# Fitting a minibinder to a mixed surface on RsbW

A binder for this site has to cover oily patches while accommodating the acidic and basic side chains around them. The target is the serine/threonine-protein kinase RsbW from Candidatus Kryptonia, possibly a single domain of it, and the binder is a helical protein of 90 residues.

Target: MPKRGENKELKIDSRLENLHKVREFIRKNAIKFGFDEIEAEKIVLAVDEVCTNSIKHSYRNKPDGEIKIEVKEEKDRFVIIISYGGLPFDPSKVKIESPVEKFKRTGKVKRGKLGMFIVHSFMDDVKYESKGDENVVVLIKFLGRDEKRR

Starting binder: SIKMEILKEIKKVVKKKYGKKDPEKAEKLIKKINELAELVENSDNDDEEDKILAYFAIEAVVKGLVYGPPDGDVSDEEIDRAFNFLKHLV

Backbone model:
């Protein structure tokens, strides 16, 4: 079992039934890196939401796409890189709005963007990239930082 | 109210997946959802927006449980893990 700065990766087809494999892959690696169970579950949920969004919006629920999930363990940072194809993601068009604020503004309960709000709430940093025909989301969570507890 | 609309949607999702297929699992999940809602309302946090956000977090997690394995049933272990997480979150 490699132990020095290794990258770990998982590739799945763009099918929702594969997400349990992603959750287990992320949970195992987050615990091994040093997160407690609660922080690990925050990471798991964030990754799950990104993968769900890629399947539904970039792949339009077609099952023949590929999603690559890569974990990079840096000294105090747990870095998850999620790569997928399909329709291009334009990060300049991402608007993160609390569903409470949206309800106050529109008077309607709207459920379409809840997942990305959760991703940004649970991760310390979220980066979006588009390179050629590939969409990339980078999720970063720090270990042992002085941050708010739940 | 918005909290009641969220709670109603969560229960609708559970009943759609399990109501006929496995009524006992549906009732178990609904009971757990009601217990979480009581924890939210009885918490020391009086901030109404935080309570509404807690209901949205419950919705996100429960939908992941229900829709995550589209051809199979979510295991009791996954249910217990998810609800334990939600208890610590709210």
């Amino acid at each position: 079992m490699p132990k020095r700065g290794e990258n770990k990766e998982l590739k799945i087809d763009s099918r929702l039934e594969n997400l349990h494999k992603v959750r287990e892959f992320i949970r195992k690696n987050a615990i091994k890196f040093g997160f407690d169970e609660i922080e690990a579950e925050k990471i798991v949920l964030a990754v799950d939401e990104v993968c769900t969004n890629s399947i539904k919006h970039s792949y339009r629920n077609k099952p023949d796409g590929e999603i690559k999930i890569e974990v990079k363990e840096e000294k105090d940072r747990f870095v998850i890189i999620i790569s997928y194809g399909g329709l291009p993601f334009d990060p300049s068009k991402v608007k993160i709005e609390s569903p409470v604020e949206k309800f106050k503004r529109t008077g309607k309960v709207k459920r379409g963007k809840l997942g990305m709000f959760i991703v940004h709430s649970f991760m310390d940093d979220v980066k979006y990239e588009s390179k050629g025909d590939e969409n990339v989301v980078v999720l970063i969570k720090f270990l042992g930082r002085d941050e708010k507890r739940r | 109210s918005i909290k009641m609309e969220i709670l109603k949607e969560i229960k609708k999702v559970v009943k759609k997946k399990y109501g006929k297929k496995d009524p006992e699992k549906a009732e178990k999940l609904i009971k757990k959802i009601n217990e979480l809602a009581e924890l939210v309302e009885n918490s020391d946090n009086d901030d109404e927006e935080d309570k509404i956000l807690a209901y949205f977090a419950i919705e996100a997690v429960v939908k992941g449980l229900v829709y995550g394995p589209p051809d199979g049933d979510v295991s009791d272990e996954e249910i217990d893990r998810a609800f334990n997480f939600l208890k610590h979150l709210v």

All structures, and all verdicts on whether binding strengthens, weakens or holds, are computed rather than measured. Each step makes a replacement in the incumbent, the best design so far, and is compared with it.

## 1. R to M at position 81

R81, in the binder's fourth helix, lies against target E41 and the like-charged R27. The variant ranks far lower, and no reliable bound arrangement emerges. Any relief of repulsion with R27 seems outweighed by losing arginine's reach or charged tip.

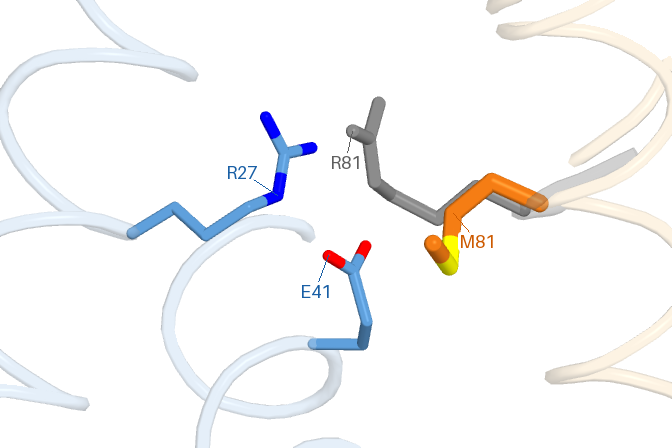
R to M at position 81, overlaid on the earlier pose near target R27 and E41, with the old side chain gray, the new orange and target residues blue. Here and below, any dashes link polar atoms that lie close in one sampled model; a bond that most other predictions lack is treated as absent in the text.

## 2. F to W at position 85

Binder F85, in the same helix, nestles among target I38, E41, K42 and F122. Tryptophan ranks far lower. The model cannot place this variant with confidence, perhaps because the double ring overfills the space.

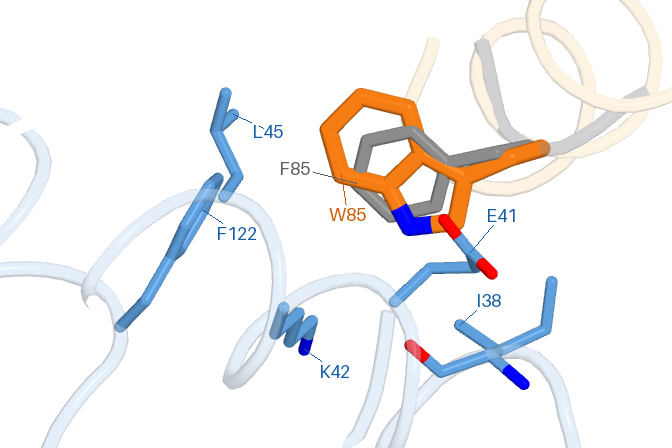
F to W at position 85, overlaid among target I38, E41, K42, L45 and F122.

## 3. E to Q at position 9

In the binder's first helix, E9 rests against target R111. With glutamine the design ranks lower, and its docking becomes uncertain. The side chains are similar in shape, so the negative charge probably matters.

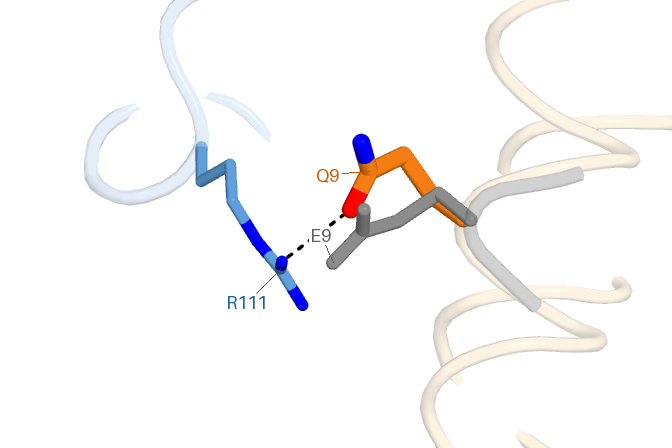
E to Q at position 9, with target R111.

## 4. E to K at position 9

The same binder glutamate beside target R111 now becomes basic. This ranks lower too, again without a dependable pose. Both results fit a preference for an acid near the arginine.

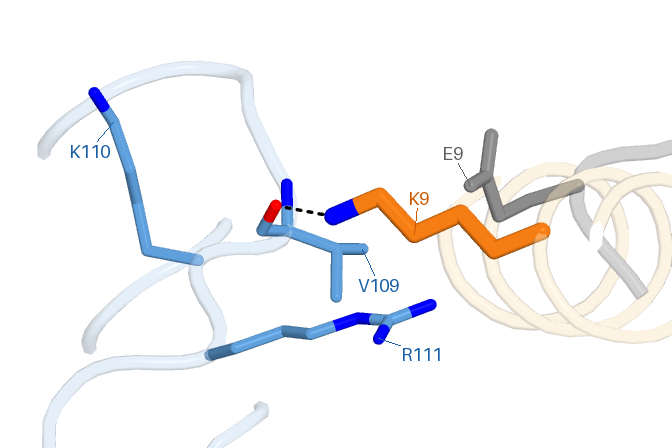
E to K at position 9, with target V109, K110 and R111.

## 5. L to V at position 53

L53, in the binder's third helix, touches target P99, V100 and F117. The ranking is essentially unchanged, and leucine stays. Valine keeps only F117, while binder A60 gains contact with target L45; such adjustments may offset the shorter reach.

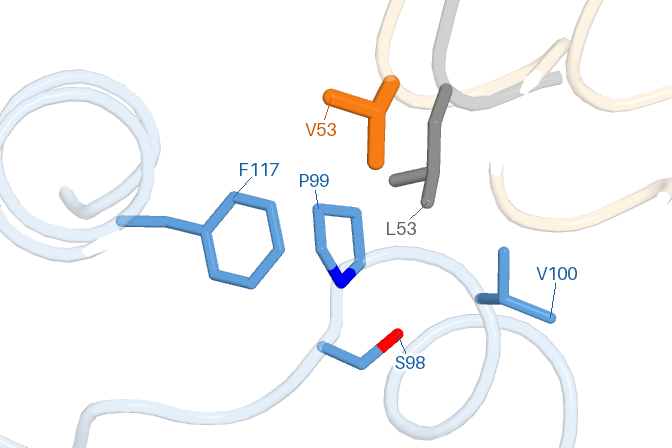
L to V at position 53, with target S98, P99, V100 and F117.

## 6. G to V at position 68

G68, in a binder loop, only brushes target L16, E17 and R23. The variant ranks higher and becomes the incumbent. Valine merely grazes E17, so it may act by restricting the loop's flexibility. Farther away, binder E48, E49 and I52 settle against target V100, S98 and P99 respectively, and E49 loses its salt bridge to target K104.

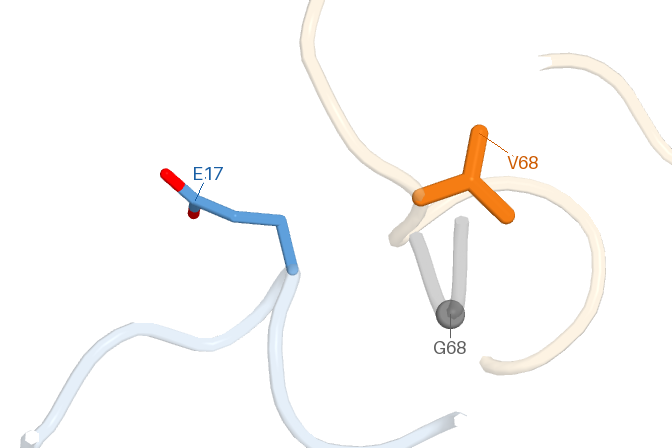
G to V at position 68 near target E17, with the old binder overlaid on the new pose.

## 7. E to D at position 5

Binder E5, in the first helix, makes glancing contact with target R111. Aspartate ranks about level and is not kept. It forms a backbone hydrogen bond with R111, but the packing newly gained along target S98 to V100 disappears, possibly cancelling any benefit.

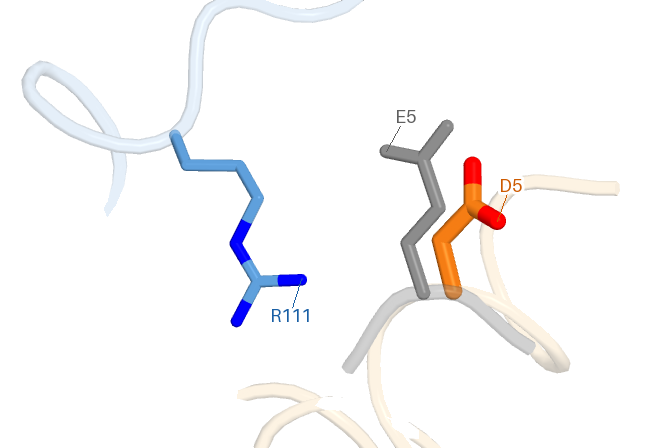
E to D at position 5, with target R111.

## 8. G to S at position 64

G64, in the binder's third helix, has a backbone hydrogen bond with target R23. Serine ranks lower. It retains the bond and adds packing against R23, yet the contacts along target S98 to V100 go. Even a small side chain may disturb so close an approach.

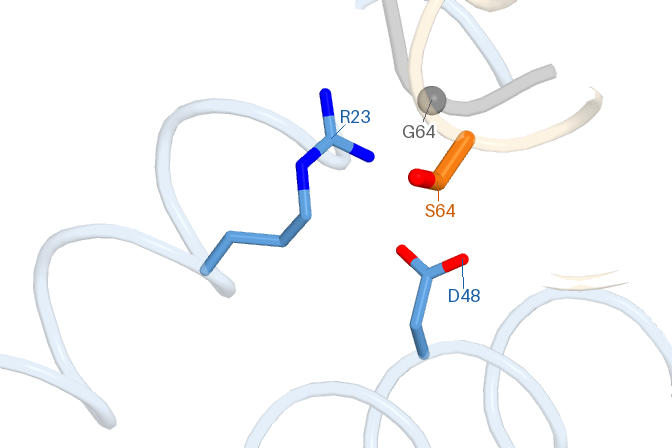
G to S at position 64, with target R23 and D48.

## 9. Y to A at position 67

Y67, in the binder loop, leans on target L16. Trimming it gives a design that ranks lower. Alanine scarcely reaches L16, suggesting a lost hydrophobic contact for which the restored salt bridge from binder E49 to target K104 does not compensate.

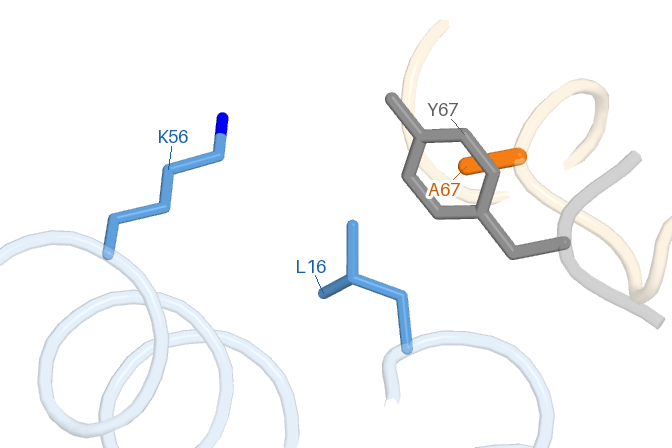
Y to A at position 67, with target L16 and K56.

## 10. R to T at position 81

Binder R81 still lies against target R27 and E41. Threonine ranks far lower and yields no trustworthy pose. Since neither a long nonpolar nor a short polar residue substitutes, arginine's charge or hydrogen bonding may be important, although its contacts do not show how.

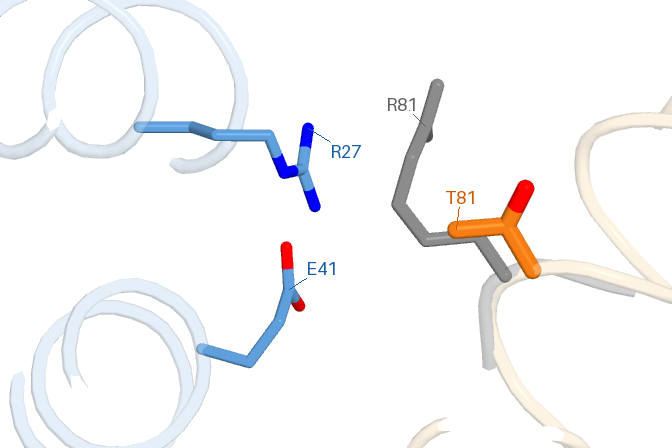
R to T at position 81, overlaid near target R27 and E41.

## 11. V to S at position 61

V61, in the binder's third helix, packs against target L45. The serine variant ranks higher and takes over as incumbent. S61 hardly touches L45, but binder E49, I52 and L53 now pack against target K104, F103 and F122 respectively, as the contacts along S98 to V100 fall away. A smaller residue plausibly lets the helix seat differently.

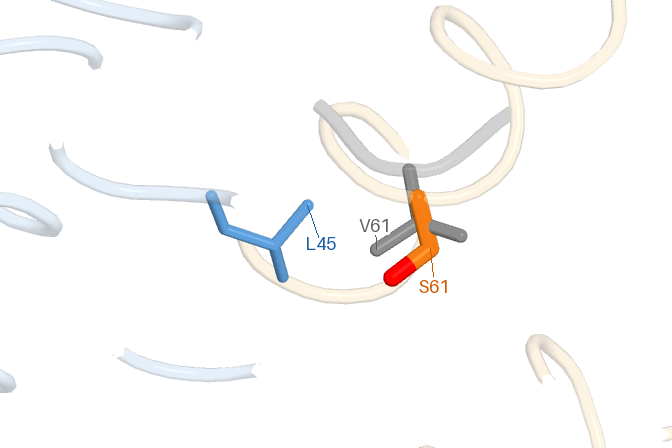
V to S at position 61, with target L45.

## 12. P to G at position 69

Binder loop residue P69 sits against target H20. Glycine makes no appreciable difference to the ranking, so proline remains. G69 only skims target E17 and binder L53 gains target I118, suggesting that the H20 contact is dispensable.

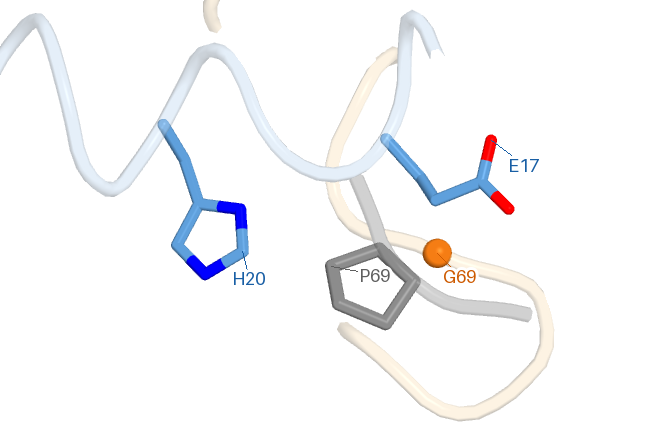
P to G at position 69, with target E17 and H20.

## 13. V to G at position 68

This reverses an earlier replacement, removing a binder valine that lightly touches target E17 and R23. The reversal ranks lower. Glycine brushes E17, H20 and R23, while binder R81 loses its packing against target R27. Both directions favor valine, consistent with a role in shaping the loop.

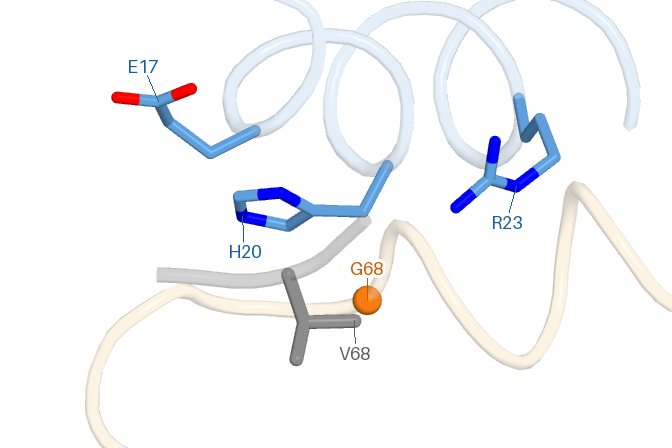
V to G at position 68, with target E17, H20 and R23.

## 14. P to G at position 70

In the incumbent, loop residue P70 has no persistent contact with the target. The replacement ranks lower. Glycine has none either, so contacts offer no explanation; lost backbone rigidity is a possibility.

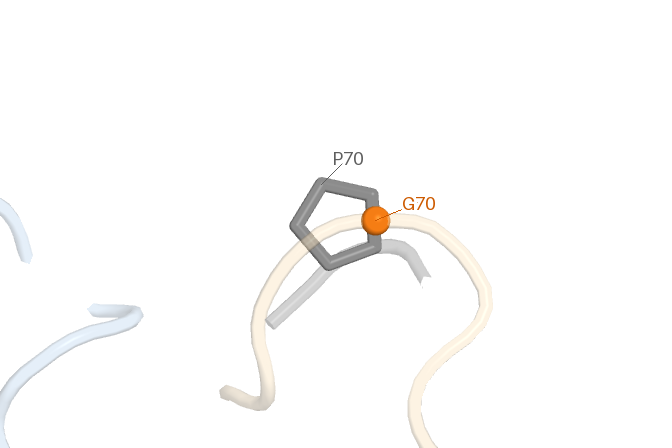
P to G at position 70, with no target residue close enough to draw.

## 15. Y to F at position 67

Binder Y67 now both packs against target L16 and has a backbone hydrogen bond with target R23. Phenylalanine ranks lower. It keeps L16 but loses the bond, and binder F85 parts from target F122. Alanine also lacks the hydroxyl, so the whole tyrosine side chain seems useful.

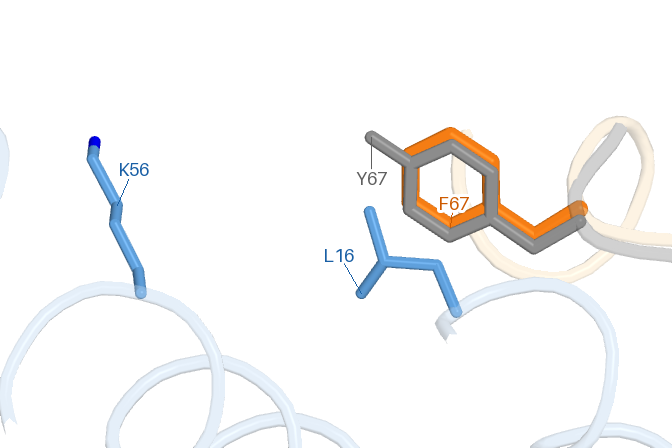
Y to F at position 67, with target L16 and K56.

## 16. I to M at position 58

I58, in the binder's third helix, makes no lasting target contact. Methionine ranks higher, giving a new incumbent. It also stays clear of the target, though binder I2 shifts from target V109 to R111. The contacts leave the gain unexplained; packing within the binder may be responsible.

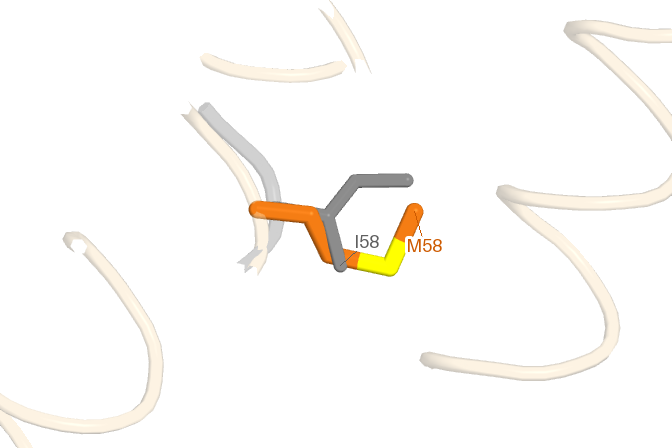
I to M at position 58, with no target residue close enough to draw.

## 17. V to I at position 40

V40, in the binder's second helix, has no regular contact with the target. The two designs rank about equally, and valine is retained. Isoleucine makes no steady contact either, while binder I2 regains target V109 and I52 loses target F103, apparently an even trade.

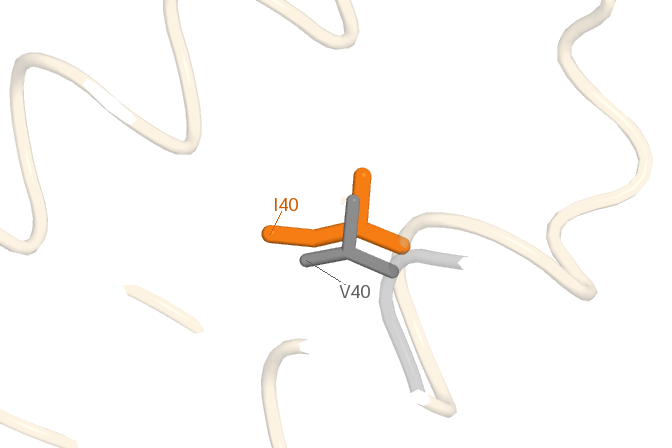
V to I at position 40, with no target residue close enough to draw.

## The resulting design

The best design combines G to V at position 68, V to S at position 61 and I to M at position 58. It ranks far higher than the start, and its interface is predicted with confidence.

Final binder: SIKMEILKEIKKVVKKKYGKKDPEKAEKLIKKINELAELVENSDNDDEEDKILAYFAMEASVKGLVYVPPDGDVSDEEIDRAFNFLKHLV

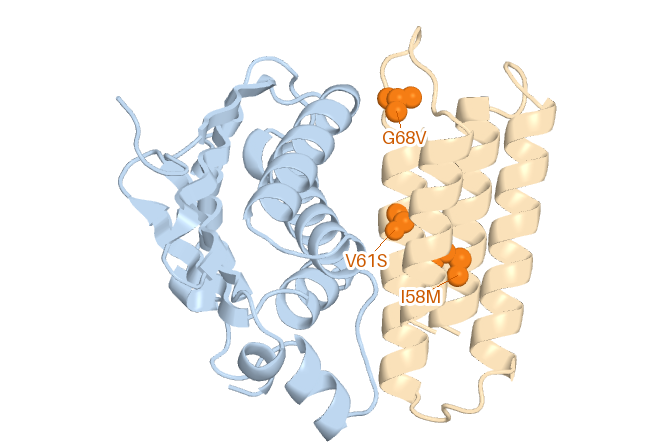
The whole final complex, with the target pale blue, the binder pale orange and side chains that differ from the start as orange spheres.

## What this target asks of a binder

The predictions favor a hydrophobic center. Binder L53 meets target F117, S121 and F122; binder F56 covers target V109, L114, F117 and I118; and binder F85 fits among target I38, E41, K42, L45 and F122. Position 53 tolerates valine, position 85 prefers phenylalanine to tryptophan, and position 56 is untested.

Around this center, the models favor an acid at binder position 9, arginine at 81 despite nearby target R27, glycine at 64 against target R23, and tyrosine at 67 against target L16. Binder E59, also untested, forms a salt bridge with target R111.

Positions with little direct contact matter too: predicted binding is better with M58, a small S61, V68 and P70 in the binder. The computed results argue against glycine at 68 or 70, extra bulk at 64 or 85, stripping the tyrosine of its hydroxyl or ring, and removing the charge at 9 or 81.